# Nanobody substitutions against a DUF985 protein from Spirochaetota

A tyrosine on a helix marks the site this nanobody faces on its target, a DUF985 domain-containing protein from Spirochaetota. With a nearby proline and alanines, its ring forms a small nonpolar patch among polar and charged side chains. The structures and binding effects described here are all computed predictions, and none has been measured.

Target sequence: MADMTAKQLVAYLGLEPLEGEGGFYRRVFLDTQTIGTAGLGPFAKPQLPLSSTIYYLVTPESFSALHKLAGSEIWTWIAGDPLDQFLLFTDGNIEQRVMGLGGGAMPVSVVPGGCWQGTRLTRDSTFGYALCSTVMSPAYDASDFVLADERLYALFPSAATLIERFIAHDYQ

Starting nanobody: QLQLVESGGGLVQAGGSMRLSCAASGSFSTYFMGWHRQAPGKQRELVAAIVDGKTSYDDSVKGRFTISRDNTKNTVYLQMNSLKVEDTAVYYCARVNLDDTSRRYWGQGTQVTVSS

Predicted structure:
Amino acid sequence: MADMTAKQLVAYLGLEPLEGEGGFYRRVFLDTQTIGTAGLGPFAKPQLPLSSTIYYLVTPESFSALHKLAGSEIWTWIAGDPLDQFLLFTDGNIEQRVMGLGGGAMPVSVVPGGCWQGTRLTRDSTFGYALCSTVMSPAYDASDFVLADERLYALFPSAATLIERFIAHDYQ
Amino acid sequence: QLQLVESGGGLVQAGGSMRLSCAASGSFSTYFMGWHRQAPGKQRELVAAIVDGKTSYDDSVKGRFTISRDNTKNTVYLQMNSLKVEDTAVYYCARVNLDDTSRRYWGQGTQVTVSS
Repeated sequence: MADMTAKQLVAYLGLEPLEGEGGFYRRVFLDTQTIGTAGLGPFAKPQLPLSSTIYYLVTPESFSALHKLAGSEIWTWIAGDPLDQFLLFTDGNIEQRVMGLGGGAMPVSVVPGGCWQGTRLTRDSTFGYALCSTVMSPAYDASDFVLADERLYALFPSAATLIERFIAHDYQ
Repeated sequence: QLQLVESGGGLVQAGGSMRLSCAASGSFSTYFMGWHRQAPGKQRELVAAIVDGKTSYDDSVKGRFTISRDNTKNTVYLQMNSLKVEDTAVYYCARVNLDDTSRRYWGQGTQVTVSS
């Protein structure tokens, strides 16, 4: 698995660029059963599929830019380089996680709904990619996706350097 | 139009100190002030910022670098102490003003070289 390049993995897994957020993905499962969202969280739709699963690939040039989802997302690191993950909660609390295997890195990270999240390769990458799976329950829907922008600096000024590292930049 | 001019860069030995300055031409309410750096072959990174009076530092410089401002001179400073060879980079200041938060203004950059 680790002997493939990022381009080879994109082709092999049938991945496509994820617009807005970044990275490369392919949806491998969308549940046909639905669940009502009343009382679950601030979901935009009153009904959503029960769960969804994707492959997700991160490279140095294309990564999970800082964003917010209404539902929880379960990340599972599969192969490649370790990932730095930044969580920023609405109360201003910050978590920094490393996904991977070994050296204190953990392969699974559960990102709760309603927090800002960003995920990119660690600064000392070797393979030039990380392959993950992500699961959401209720399923991912674009109506619940919010990409971070420059307004986030005003809301969380003491986190500006972390926000900068994970936010989507036009000048990159 | 707002222009930013960095100064104070140069050559310094590891363990030494250096102070960078970024003067702005123009009178605007500034929302974001930051120092970025770009080492050869690396992406530009924000190392220190003042946003709404609050400071933020990258972990690689925390405790060694201090960002400050002088509103009367419309100038922002970066005090760099305990310099390491890995701090070698071109340093850029950046500002975002309250009247147009969608536009980030950049200086031309100043070289900092830390020798062992």

Residues are numbered sequentially along each chain, without an antibody numbering scheme.

In the starting design, nanobody residues Y31 and F32 in CDR1 and V51 and K54 in CDR2 cover the patch formed by target Y153, A154 and P157. Nanobody S56 and Y57 hydrogen-bond to target T161, and D58 and framework E45 pair with target R123. Target E164 meets R104 in CDR3 and the framework residues H36 and L46.

## T30N and T101P

With T30N in CDR1 and T101P in CDR3, predicted affinity is higher than for the starting design. Position 30 has no steady target contact before or after. T101 only grazes target E150, whereas P101 rests against E150 and R151.

Nearby, nanobody V96 comes to lie against target E150 and L98 against A154, and R104 gains a hydrogen bond to target Y153. Nanobody Y31 lets go of the E150 backbone and A154. Proline may hold CDR3 in a shape that suits this helix, though the effects of the paired substitutions cannot be separated. Both are carried forward in the best design so far.

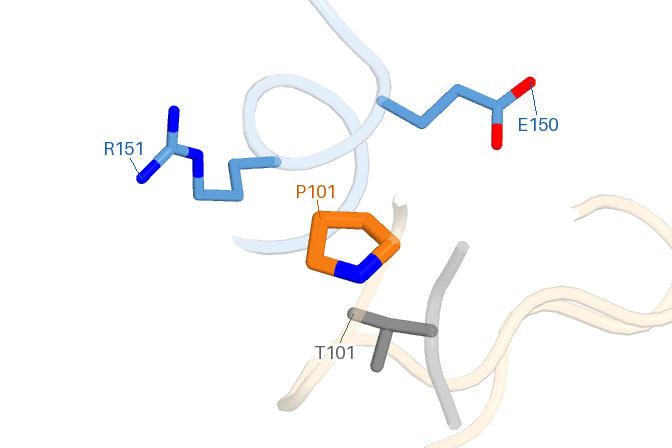
T101P beside target E150 and R151, with the old side chain in gray, the new one in orange and target residues in blue. Only one of the repeated predictions is pictured each time, with dashes for its possible hydrogen bonds; the text follows the consensus of the predictions, so the two can differ.

## K54R and Y57F

The design with K54R and Y57F, both in CDR2, is predicted to bind worse than the best design so far. Arginine lies against target P157 as lysine does, and phenylalanine keeps the backbone hydrogen bond to target T161. These unchanged contacts do not explain the decline, and neither substitution is kept.

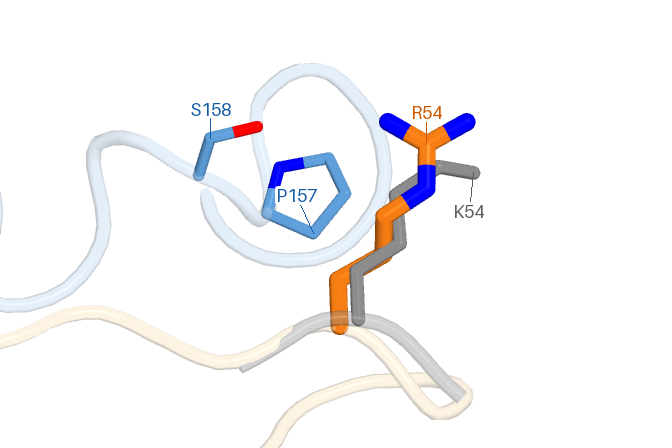
K54R next to target P157 and S158.

## K54R and D58H

Pairing K54R with D58H in CDR2 makes predicted binding much weaker. The design has no reliable placement on the target, so its new contacts are unknown. In the best design so far, D58 forms a salt bridge with target R123, which histidine cannot reproduce without a negative charge. Since K54R leaves the interface in place when paired with Y57F, D58H is the likelier cause.

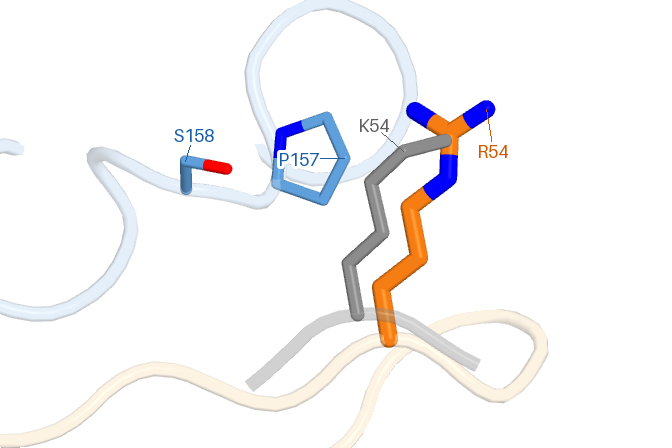
K54R in this design, with target P157 and S158.

## R103H and R104V

Predicted affinity is far lower with R103H and R104V in CDR3, and no trustworthy model of the complex emerges. The arginines have different roles in the best design so far. R103 has no steady target contact, while R104 forms salt bridges with target E150 and E164 and a hydrogen bond to Y153. Short, nonpolar valine can supply none of these, which suggests that position 104 matters more.

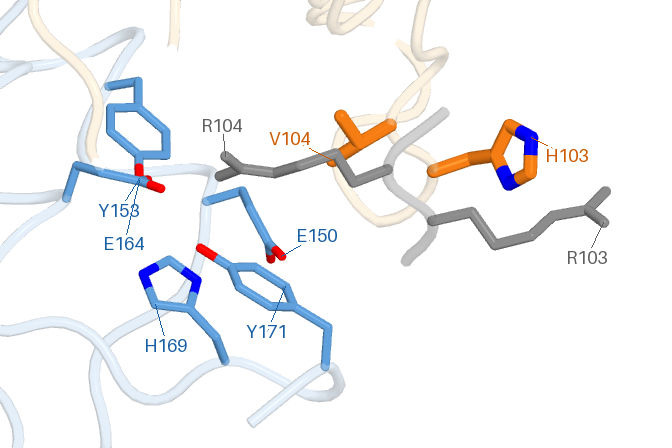
R104V and R103H, with target residues including E150, Y153 and E164.

## F32E and S56L

F32E in CDR1 and S56L in CDR2 give much weaker predicted binding, with the nanobody's position left uncertain. F32 normally lies against target Y153, where glutamate would bring a charge into a nonpolar contact. S56 tucks against target A160 and T161, hydrogen-bonding to the backbone of S158, A160 and T161 and to the T161 side chain. Leucine is larger and has no hydroxyl, so either substitution could be responsible.

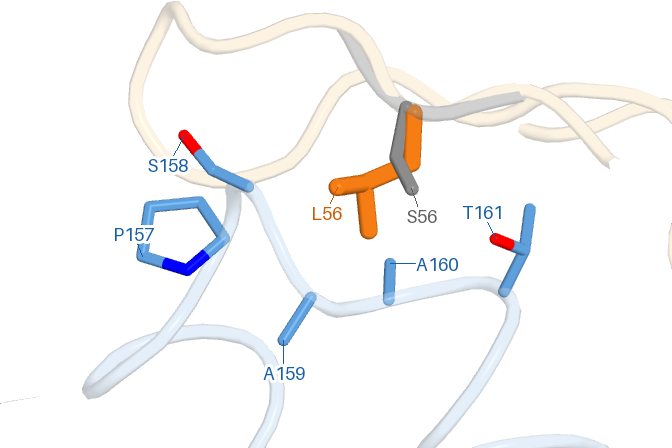
S56L laid onto the earlier design's pose, beside target P157 to T161.

## F32W and R104N

Carrying F32W and R104N, the nanobody is predicted to bind far worse and cannot be placed with confidence. Tryptophan preserves the aromatic character of position 32 but may be too large for the space beside target Y153. Asparagine at 104 is neutral and probably too short to span target E150 and E164 as arginine does.

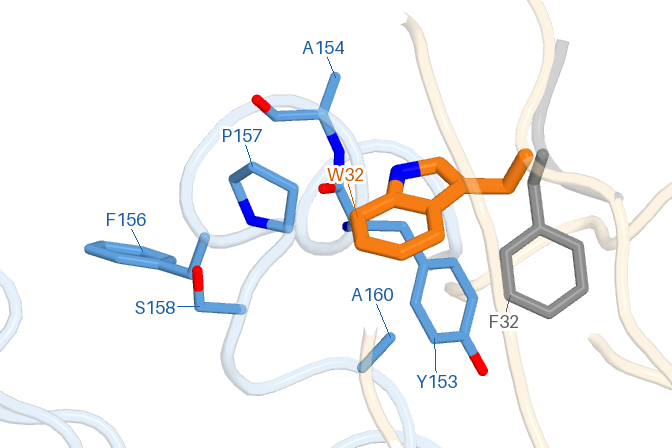
F32W overlaid on the earlier design's pose, near target Y153, A154 and P157.

## Y57D and R104H

For Y57D in CDR2 with R104H in CDR3, predicted affinity is much lower, and the bound arrangement is unresolved. Y57 bonds to target T161 through its backbone, which aspartate could in principle also do, although its charge may carry a separate cost. Histidine at 104 is shorter than arginine and mostly uncharged, so the salt bridges to target E150 and E164 are probably lost.

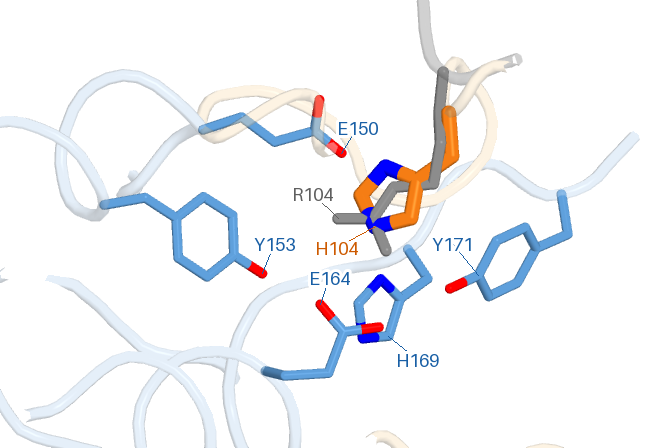
R104H laid onto the earlier design's pose, with target E150, Y153 and E164.

## D58Y and L98E

Predicted binding is far weaker with D58Y in CDR2 and L98E in CDR3. No dependable complex is available, so only the old contacts offer an explanation. Tyrosine removes the charge that pairs with target R123. Glutamate replaces a leucine resting on target A154, and it may also be repelled by nearby target E150.

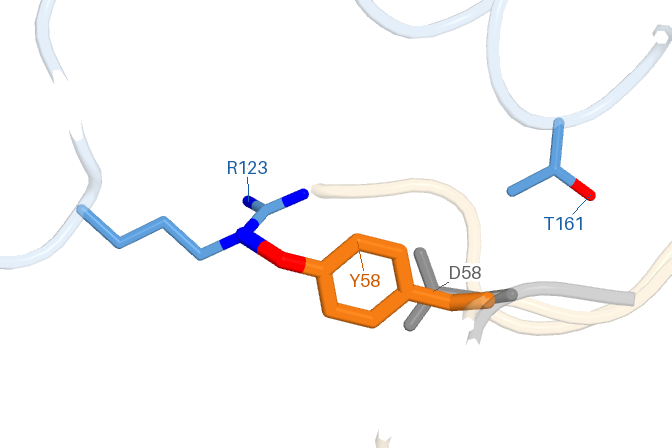
D58Y with target R123 and T161.

## S56V and L98S

The combination of S56V and L98S is predicted to bind much worse, with no clear position on the target. Valine is only modestly larger than serine, but it is branched and lacks a hydroxyl for hydrogen bonding around target T161. Serine at 98 gives up most of the nonpolar surface that leucine presents to target A154. Both losses plausibly contribute.

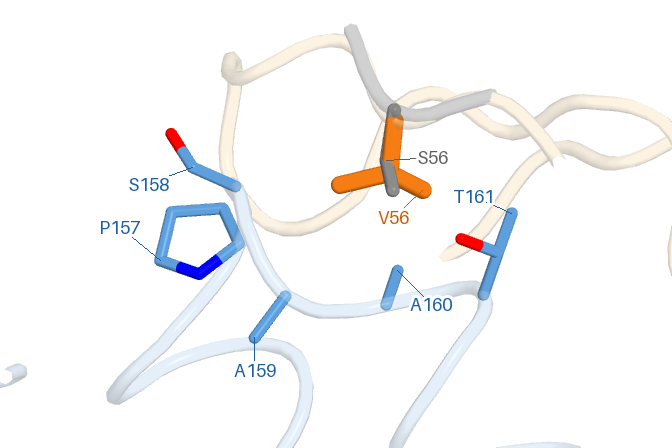
S56V superimposed on the earlier design's pose, near target S158, A160 and T161.

## P101E and R104K

With P101E and R104K in CDR3, predicted affinity is far lower, and the new contacts cannot be modelled reliably. Glutamate removes the proline ring that sits against target E150 and R151 and puts an acid near E150. Lysine keeps the positive charge at 104 but lacks arginine's broad guanidinium group, which can engage several partners at once. Charge alone may be insufficient there, though P101E prevents a firm conclusion.

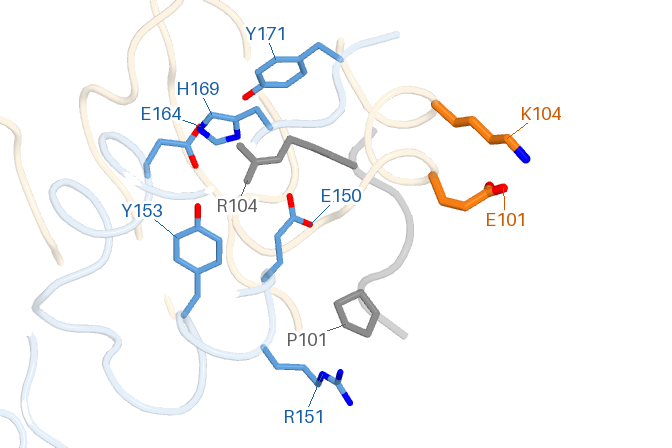
R104K and P101E laid onto the earlier design's pose, with target E150, R151, Y153 and E164.

## F32V and S56N

Substituting F32V and S56N leaves predicted binding much weaker and the complex poorly defined. Valine probably reaches target Y153 less well than phenylalanine. Asparagine can form hydrogen bonds, but its longer side chain may not fit where serine approaches the target backbone around S158 to T161. Size could therefore matter as much as polarity at position 56.

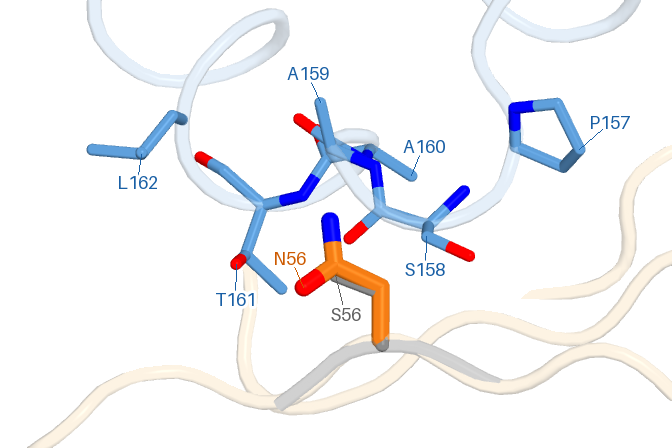
S56N overlaid on the earlier design's pose, beside target P157 to L162.

## D58T and P101Y

The design bearing D58T and P101Y has far lower predicted affinity and no convincing bound arrangement. Threonine is close to aspartate in size but cannot form its salt bridge with target R123. At 101, tyrosine replaces compact proline beside target E150 and R151, adding bulk and possibly loosening CDR3.

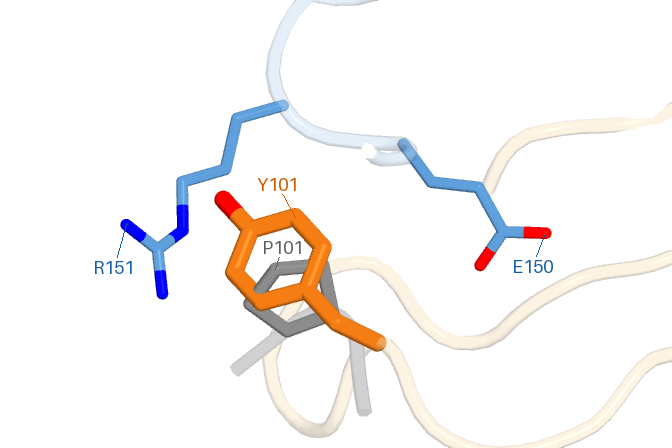
P101Y next to target E150 and R151.

## D52N and Y57H

The design bearing D52N and Y57H, both in CDR2, is predicted to bind better than the best design so far. D52 has no steady target contact, while N52 just brushes target A154. H57 retains the backbone hydrogen bond to target T161. Elsewhere, nanobody L98 gains contact with target Y153, and framework E45 loses its salt bridge to target R123.

Removing a negative charge may help near a helix that carries target E150, but the small contact changes do not settle the reason or show which substitution helps. Both are carried forward with T30N and T101P, making this the best design so far.

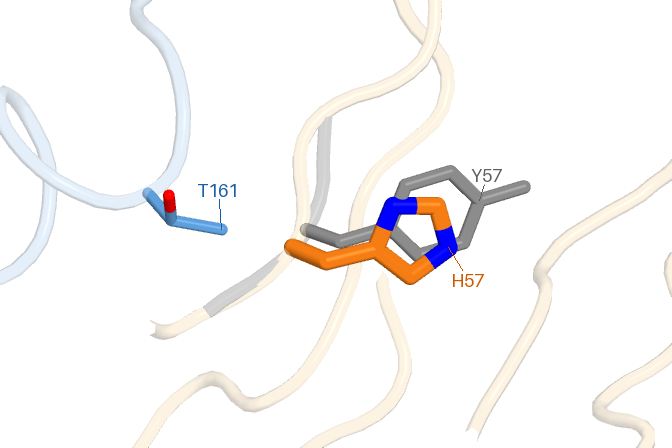
Y57H beside target T161.

## N30V and P101W

N30V in CDR1 and P101W in CDR3 make predicted binding much weaker. N30 lightly touches target A154, and valine makes no steady contact. Tryptophan lies against target E150 and R151, where proline in the best design so far contacts only R151, and nanobody Y31 regains its hydrogen bond to the E150 backbone.

However, nanobody L98 comes away from target Y153 and A154, and framework W106 leaves target Y171. The large ring may gain its local contact by displacing the rest of the loop, though a contribution from N30V cannot be excluded.

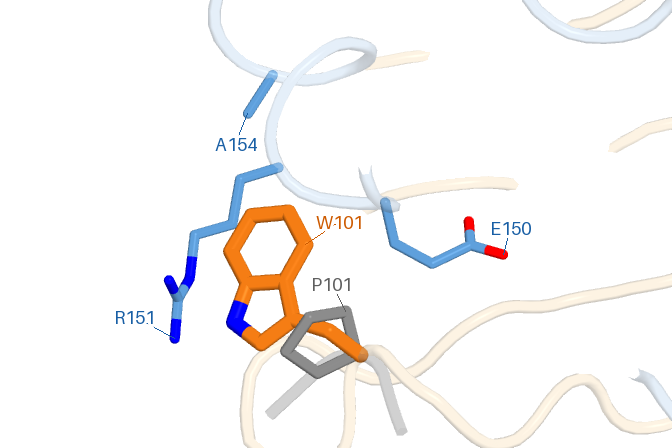
P101W with target E150, R151 and A154.

## V51E and R103K

Predicted affinity is much lower for V51E in CDR2 with R103K in CDR3, and the nanobody has no reliable placement. V51 sits against target Y153 and P157, where glutamate would probably be partly buried without a compensating charge. R103K is a conservative substitution at a position with no steady contact, so V51E is the more plausible cause.

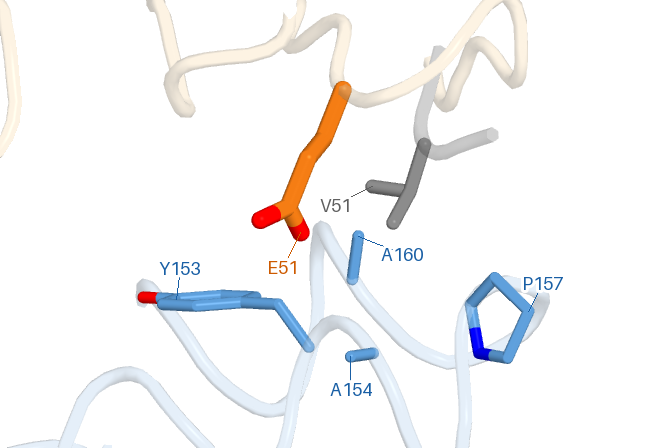
V51E among target Y153, A154, P157 and A160.

## N52L and S56I

With N52L and S56I in CDR2, the nanobody is predicted to bind far worse, and its orientation is uncertain. N52 has only a glancing contact with target A154 to lose, whereas S56 hydrogen-bonds to target S158 and T161. Like the other replacements at 56, isoleucine adds bulk and removes the hydroxyl, which probably spoils this close fit.

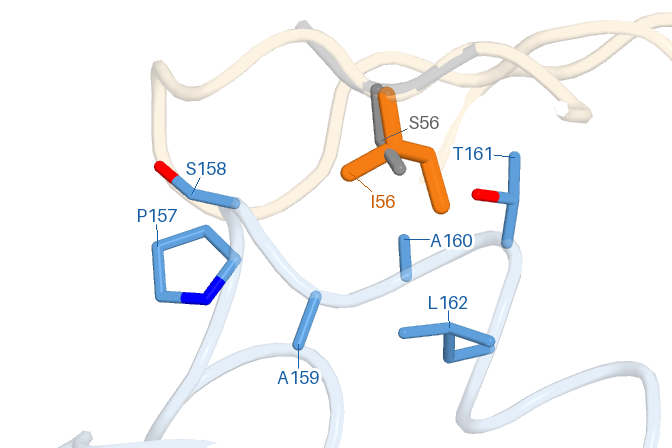
S56I laid onto the earlier design's pose, near target S158, A160 and T161.

## F32M and R104F

F32M in CDR1 with R104F in CDR3 gives weaker predicted binding than the best design so far. Methionine maintains the contact with target Y153. Phenylalanine at 104 only skims target E164, and arginine's salt bridges to E150 and E164 disappear. Framework H36 also loses its hydrogen bond to E164, while nanobody E45 pairs with target R123 again. The complex can thus be modelled without R104, but the lost polar contacts probably account for the decline. Neither substitution is kept.

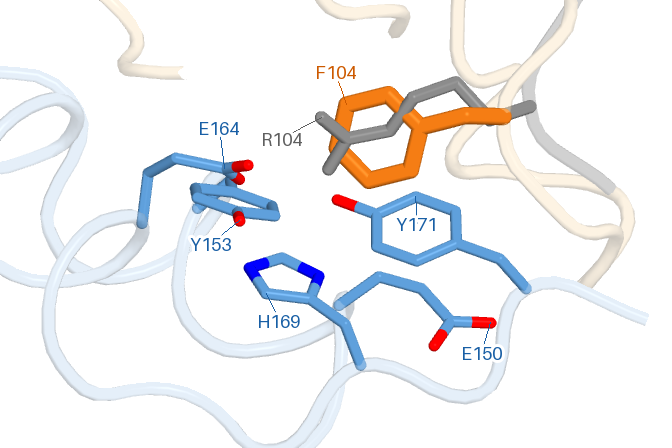
R104F with target residues including E150, Y153 and E164.

## The design with T30N, D52N, Y57H and T101P

The best design overall carries T30N, D52N, Y57H and T101P. Its predicted affinity is far higher than that of the starting design, and its interface is modelled with moderate confidence.

Final nanobody: QLQLVESGGGLVQAGGSMRLSCAASGSFSNYFMGWHRQAPGKQRELVAAIVNGKTSHDDSVKGRFTISRDNTKNTVYLQMNSLKVEDTAVYYCARVNLDDPSRRYWGQGTQVTVSS

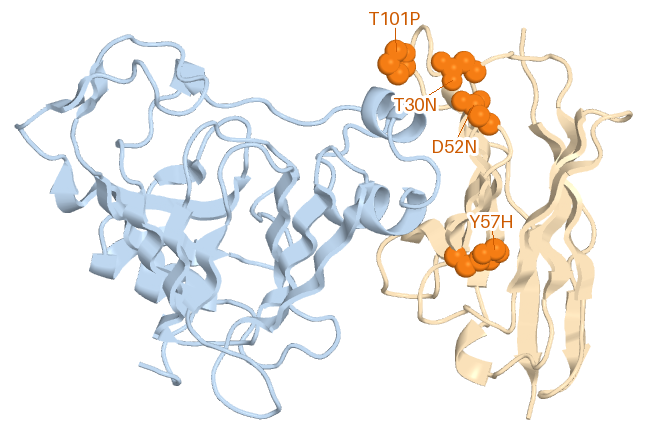
The whole final complex, with the target in pale blue, the nanobody in pale orange and side chains that differ from the start as orange spheres.

## What this target wants from a binder

Because the substitutions come in pairs, preferences at single positions are inferences. The predictions favor nonpolar cover over target Y153, A154 and P157, supplied by nanobody F32, V51 and L98, with K54 also lying against P157. Compact proline at 101 suits the contact with target R151, and V96 rests on target E150. Framework H36, L46 and W106 extend the interface to target T161, E164 and Y171, although no design varies them.

Around this patch, the predictions favor specific polar partners: a small serine at 56 for the target backbone near T161, an aspartate at 58 for target R123, and an arginine at 104 for target E150 and E164. Position 57 bonds through its backbone, and histidine there is favored in combination with asparagine at 52.

The predictions argue against acidic side chains at 32, 51 or 98, larger residues at 56, loss of the negative charge at 58, and aromatic or acidic residues at 101. Every design that replaces R104, even with lysine, has lower predicted affinity than the design it is made from.